The target is a DUF2622 domain-containing protein from Erwiniaceae, possibly just one domain of it.

Target sequence: MADFTVRVELHDATSQDYENLHQVMTSSGFQRSIISTEGIRYNLPEAEYDFSSESLGLESVLDKAIALVNSITNNRSIFITQSKGRMWVGLKKSA

Starting nanobody (VHH), numbered sequentially like the target: DVQLVESGGGLVQPGGSLRLSCAASESLSSINNLAWYRQGPGEQRELVAVITSSGSTVYADSVKGRFTISRDNAKNMVYLLMSNLRPEDTAVYYCNRNVRAPWGQGTQVTVSS

Folding the sequences together gives this model.
């Protein structure tokens, strides 16, 4: 199981563009939240997503993200990291 | 500007299949992303599937394994093959390159016994 953190920035975007972004990303397995080792779900910062796969590598996950984000706009930046661990401060628990 | 016209919708029983077609007014070879979206009764429009110019595909989790998007650049066509249809797939289906481009009329798919 590999974990990936994806950050997306839309350029010249409206709040509706970001709402559309969140919907397309979550519909394809890019979650706006993350689960701690204790099983508690926390909300990630805006336009950050958690994605897990047993089979896809970094380039394949990036290609997936590019296709999804391009369904909103091509005027964007995408940054992806394959995570070896995740830690945080100040994230809120999901409702 | 490229105009995209959807067709192929209809009434089908649960478990059935349909193939939707999207005809482009211009060459698809200059268009990277092509996608199918759908809007069910009282729902917001949602992404169903994306296909890129290189042939890579991405599917919404709700349709993965049941729907197949394809493109034929020589015919200027995009297709959505829908299999094992369920009542929740009932929607107007739209073909578009992104959510900012003008929407076509769509094609109605109704899955009912």
């Amino acid at each position: 199981m590999a974990d990936f953190t994806v950050r997306v920035e839309l350029h010249d975007a409206t709040s509706q563009d970001y709402e559309n972004l969140h919907q397309v990303m979550t519909s394809s397995g890019f979650q706006r939240s993350i689960i701690s080792t204790e099983g508690i779900r926390y909300n990630l910062p805006e336009a950050e997503y958690d994605f897990s796969s047993e089979s896809l590598g970094l380039e394949s996950v990036l290609d997936k993200a590019i296709a999804l984000v391009n369904s909103i706009t091509n005027n964007r930046s995408i940054f992806i990291t394959q995570s070896k661990g995740r830690m945080w401060v100040g994230l809120k628990k999901s409702a | 500007d490229v105009q995209l016209v959807e067709s192929g919708g209809g009434l089908v029983q649960p478990g059935g299949s349909l193939r939707l077609s999207c005809a482009a007014s211009e060459s698809l070879s200059s268009i990277n992303n092509l996608a199918w979206y759908r809007q069910g009764p009282g729902e917001q429009r949602e992404l169903v599937a994306v296909i890129t110019s290189s042939g890579s595909t991405v599917y919404a989790d709700s349709v993965k394994g049941r729907f197949t998007i394809s493109r034929d650049n020589a015919k200027n066509m995009v297709y959505l093959l829908m299999s094992n249809l369920r009542p929740e797939d009932t929607a107007v289906y739209y073909c578009n390159r992104n959510v900012r481009a003008p929407w076509g009329q769509g094609t109605q798919v109704t899955v009912s016994s």

All structures and binding changes here were computed, not measured in the lab.

## Variant 1

S56F/N98D/R100K appeared to boost predicted binding, and this variant became the template, the design on which further mutations were made. In CDR2, Ser56 had made no steady contact, whereas Phe56 lay against the target's helical Asp63, Lys64 and Ala67. In CDR3, Asp98 stayed on target Ser71 but let go of Ile72. Lys100 kept the salt bridge to target Asp17 while losing arginine's hydrogen bond and packing with Thr73. Burying new surface may have helped, but this variant could not separate the three effects.

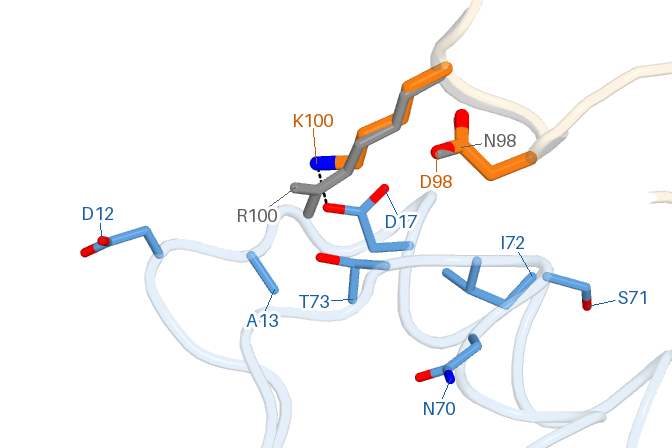
R100K and N98D near target Asp17, Ser71, Ile72 and Thr73, with old side chains gray, new ones orange and target residues blue. Here and below, any dashes link polar atoms that lie close in one sampled model; some don't hold up in repeat predictions, and the text doesn't count them.

## Variant 2

The short version for N33L/T52S/Y59K: likely much worse binding. The model could not place this variant reliably. In the template, Asn33 of CDR1 hydrogen-bonded to the target's Ala67 backbone and touched Asn70, Thr52 grazed Ala67, and the Tyr59 backbone bonded to target Ser28. Leucine's side chain cannot hydrogen-bond, which makes N33L a plausible but unproven culprit.

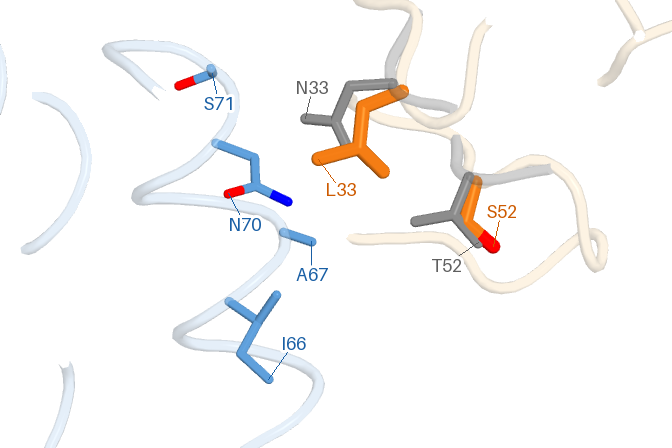
N33L and T52S, laid onto the template's pose, near target Ala67 and Asn70.

## Variant 3

Carrying Y59H/D98W/K100R, the binder was predicted to attach far less firmly. His59 lost the backbone hydrogen bond and only brushed target Ser28, while binder Ala60 gained contact with target Ser27. The bulky Trp98 reached target Thr73 as well as Ser71, and Arg100 still paired with Asp17. These modest shifts did not clearly explain so large a drop.

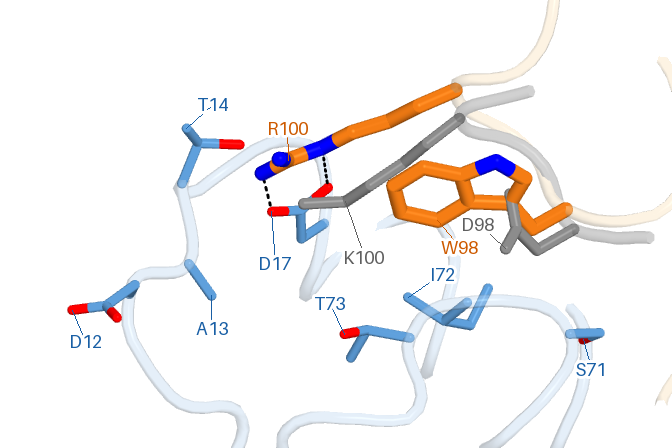
D98W and K100R near target Asp17, Ser71 and Thr73.

## Variant 4

According to the prediction, the F56R/Y59F/D98G variant bound far worse than the template, with no dependable pose. Arg56 put a positive charge where the ring had rested on target Asp63, Lys64 and Ala67. Phe59 dropped a hydroxyl, and Gly98 removed the side chain at target Ser71. Repulsion from target Lys64 or a floppier CDR3 could have contributed.

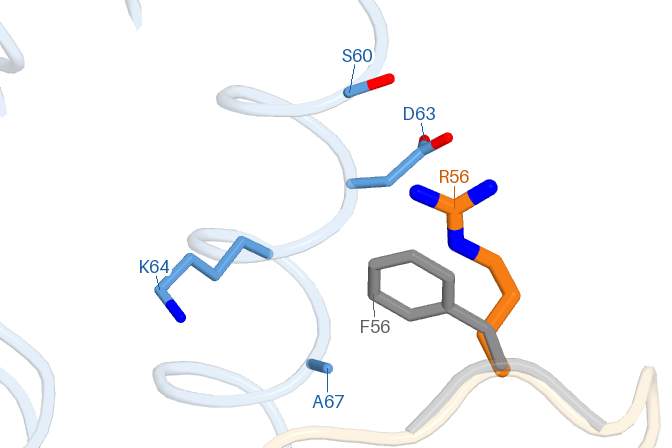
F56R, laid onto the template's pose, near target Asp63, Lys64 and Ala67.

## Variant 5

In the N33Q/Y59F/R97L variant, the modelled association was much weaker than in the template, and the binder's position was uncertain. Glutamine kept the amide of Asn33 but extended it, possibly spoiling the hydrogen bond to target Ala67. Arg97 in CDR3 had only skimmed target Asn70 and Ser71, though leucine might have altered the loop itself. Y59F again came with other mutations, so its share was unknown.

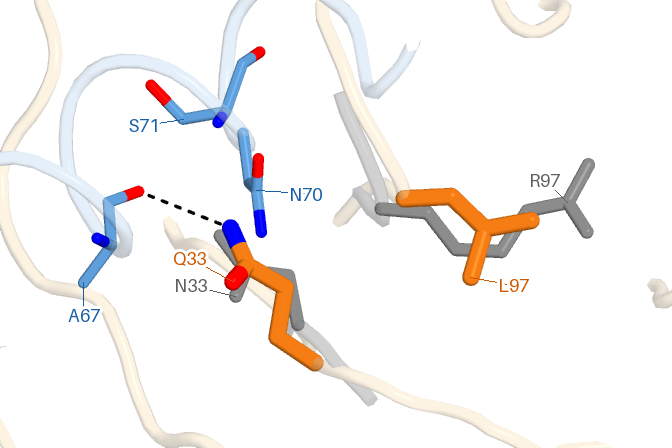
N33Q and R97L near target Ala67, Asn70 and Ser71.

## Variant 6

After F56L, predicted binding improved, and this became the template. Phe56 had covered target Asp63, Lys64 and Ala67, while Leu56 touched only Asp63. The contacts alone did not explain the gain. A smaller, more flexible hydrophobic side chain may simply have sat more comfortably against that helix.

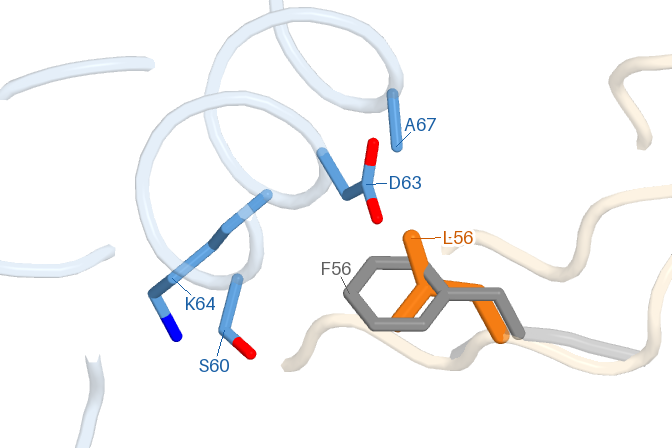
F56L near target Asp63, Lys64 and Ala67.

## Variant 7

T52N/L56Q/V58P appeared to compromise predicted binding severely, leaving no trustworthy pose. All three mutations were in CDR2. Asn52 replaced a marginal contact with target Ala67, and Gln56 made the residue on target Asp63 polar. Val58 had nestled against target Lys64 and Leu68, and proline, rigid and lacking a backbone NH, may have distorted the strand there.

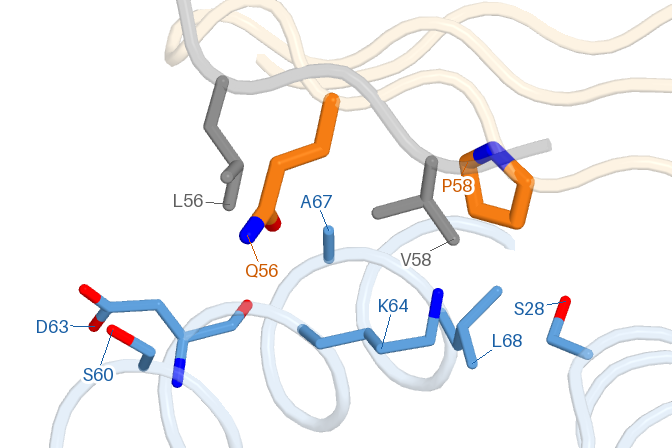
V58P and L56Q near target Asp63, Lys64 and Leu68.

## Variant 8

The short version for K100R: likely far worse binding. Arg100 kept the salt bridge to target Asp17 and even regained its hydrogen bond to Thr73, so the contacts offered no explanation. Still, this isolated reversal suggested that lysine had helped variant 1, and that arginine had hurt variant 3.

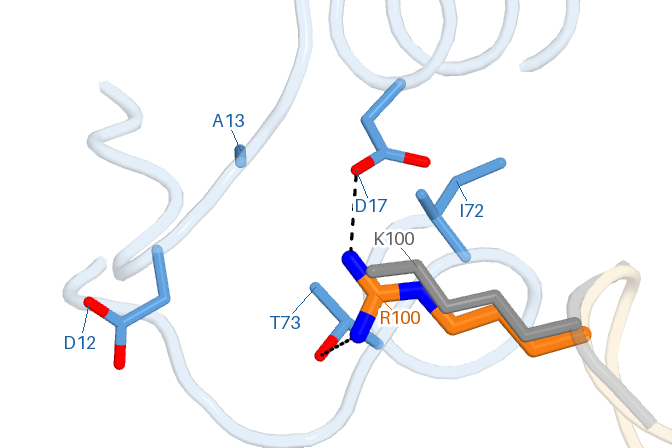
K100R near target Asp17 and Thr73.

## Variant 9

Carrying L56W, the binder was expected to attach much less firmly, and it could not be positioned with confidence. Leu56 had rested on target Asp63. Since phenylalanine had been workable here and leucine better, tryptophan was probably too bulky for the site.

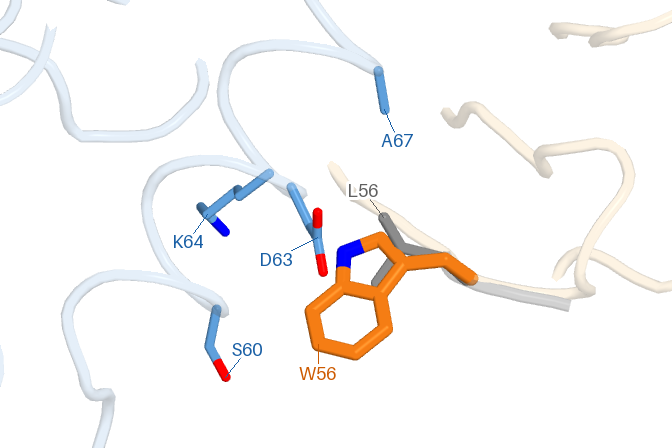
L56W, laid onto the template's pose, near target Asp63, Lys64 and Ala67.

## Variant 10

According to the prediction, the L56I variant bound about as well as the template, which stayed unchanged. Ile56 touched target Asp63 just as leucine had. The binder's Thr57 backbone gained a hydrogen bond to target Lys64, and the binder's own Lys64 no longer sat near that like charge. Neither brought a net benefit, and side-chain size seemed to matter more than branching at position 56.

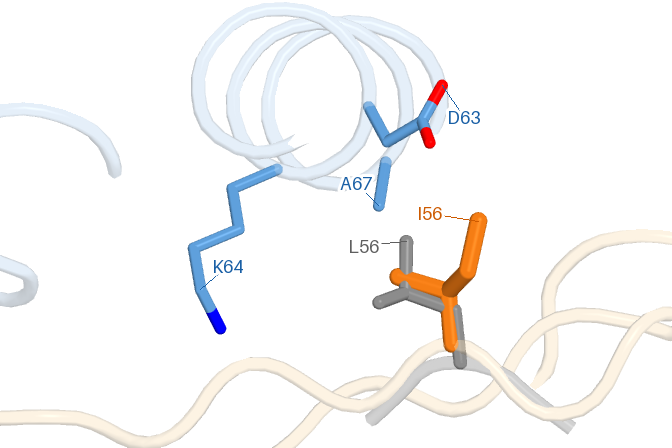
L56I near target Asp63, Lys64 and Ala67.

## Variant 11

In the V58T/Y59T/V99L variant, the computed interaction was far weaker than in the template, with no reliable pose. Thr58 introduced a hydroxyl where valine had met target Lys64 and Leu68, and Thr59 changed the residue whose backbone bonded to target Ser28. Leu99 enlarged a CDR3 residue that had lain against target Ile72 and formed a backbone-to-backbone hydrogen bond with Ser71. Any of these could have been responsible.

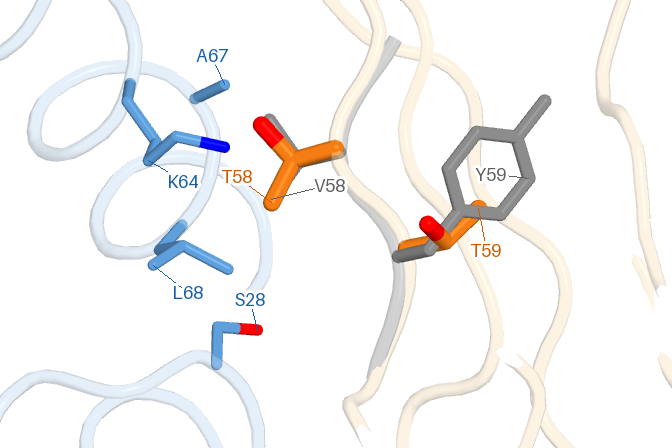
V58T and Y59T near target Ser28, Lys64 and Leu68.

## Variant 12

After S30R, predicted binding remained comparable, and the mutation was not kept. Neither serine nor arginine at this CDR1 position made steady contact with the target, so the new charge apparently had nothing to pair with.

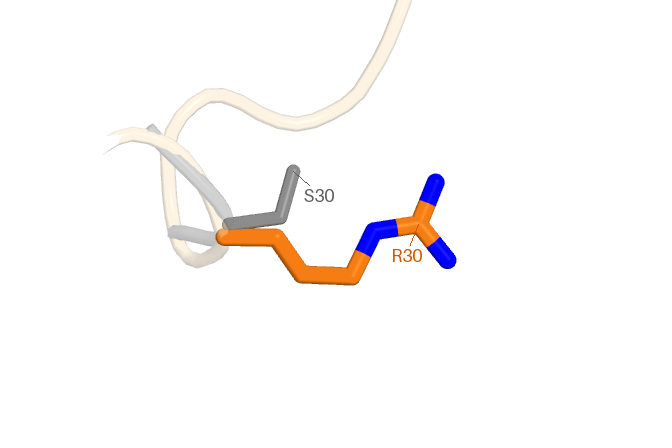
S30R, with no target residue close enough to be drawn.

## Variant 13

Y59R appeared to be neutral in the model, so the template kept tyrosine. Arg59 preserved the hydrogen bond to target Ser28. That bond came from the binder's backbone, which probably explained why such a different side chain was tolerated. It also cautioned against blaming position 59 for the earlier combined losses.

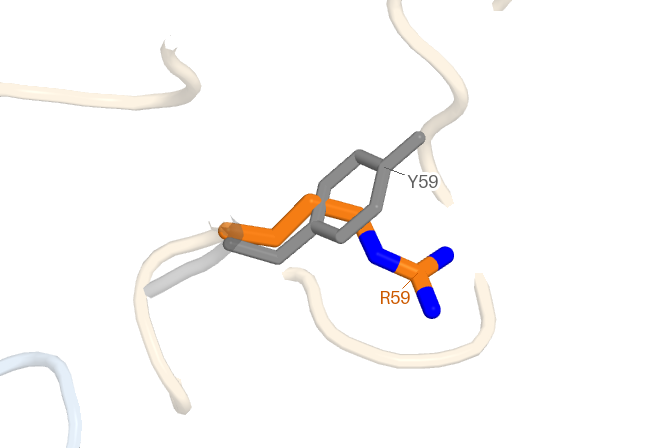
Y59R, with no target residue near enough to be shown.

## Variant 14

The short version for V50I: likely better binding, and a new template. Val50 in CDR2 had touched target Ala67, and the longer isoleucine reached Leu68 as well. Meanwhile, binder Asn33 lost contact with target Asn70, and framework Tyr37 lost its hydrogen bond to the target's Ser71 backbone. Filling out the hydrophobic patch apparently outweighed those losses.

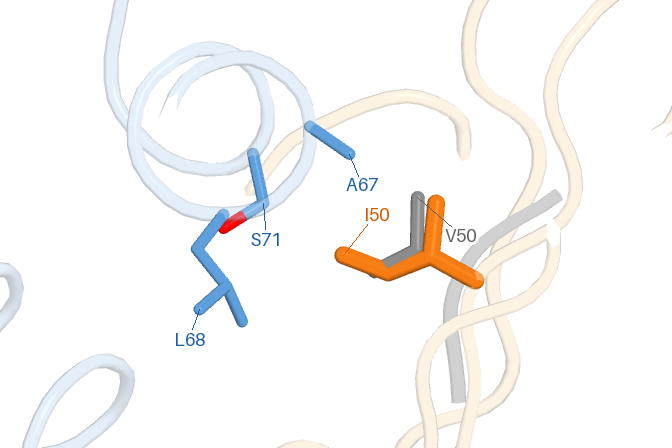
V50I near target Ala67, Leu68 and Ser71.

## Variant 15

Carrying V99L, the binder was predicted to hold on far less firmly, and no convincing pose emerged. Valine's compact, beta-branched shape may have been needed to fit against target Ile72 while keeping the backbone bond to Ser71. This mutation alone might also have accounted for the drop in variant 11.

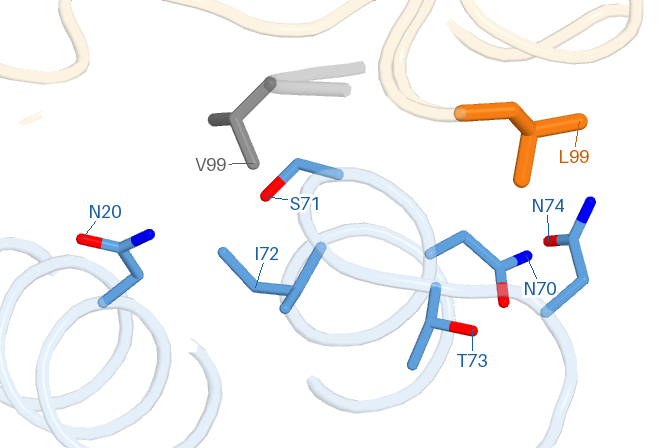
V99L, laid onto the template's pose, near target Ser71 and Ile72.

## Variant 16

According to the prediction, the V58I variant bound worse than the template. Ile58 still met target Lys64 and Leu68, but neighbouring Tyr59 lost its backbone hydrogen bond to target Ser28. The extra carbon reached no new partner and may have nudged the strand away.

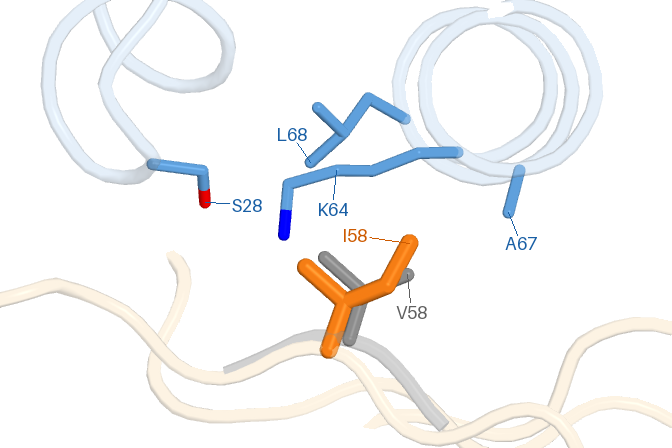
V58I near target Ser28, Lys64 and Leu68.

## The resulting design

The best design overall was variant 14, which carried V50I/S56L/N98D/R100K relative to the start. It was predicted to bind far better than the starting nanobody, although its modelled interface was only moderately confident.

Final sequence: DVQLVESGGGLVQPGGSLRLSCAASESLSSINNLAWYRQGPGEQRELVAIITSSGLTVYADSVKGRFTISRDNAKNMVYLLMSNLRPEDTAVYYCNRDVKAPWGQGTQVTVSS

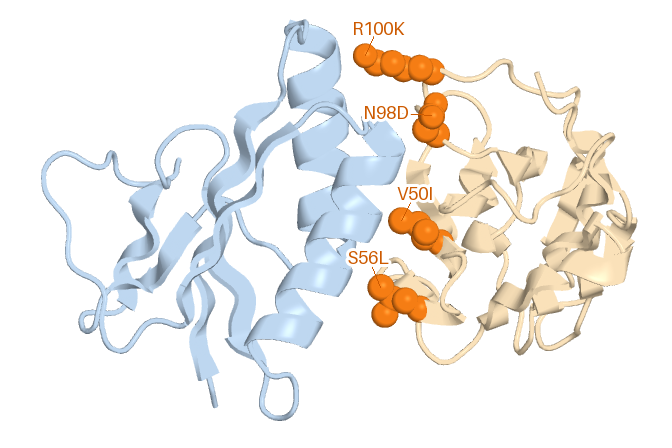
The final complex, with the target pale blue, the binder pale orange and the side chains that differ from the start as orange spheres.

## What this target wants

The predictions favor closely sized aliphatic side chains against the target's helices. On the binder, that means isoleucine at 50 over target Ala67 and Leu68, leucine or isoleucine at 56 against Asp63, valine at 58 on Lys64 and Leu68, and valine at 99 on Ile72. At 100, they favor lysine over arginine as the partner for target Asp17.

Hydrogen bonds involving backbone atoms framed this core: binder Asn33 to target Ala67, Tyr59 to Ser28, Asp61 to Ser27 and Val99 to Ser71. Binder Leu47 also rested on target Val24, and Asp98 on Ser71. Positions 33, 47, 61 and 98 were never tested alone, so their preferences remain open, while 30 and 59 accepted arginine without predicted benefit.

The main thing the predictions argue against is excess bulk, as with Trp56, Ile58 and Leu99. Extra contacts were no guarantee either, since both Phe56 and Arg100 touched more of the target than the residues the model preferred.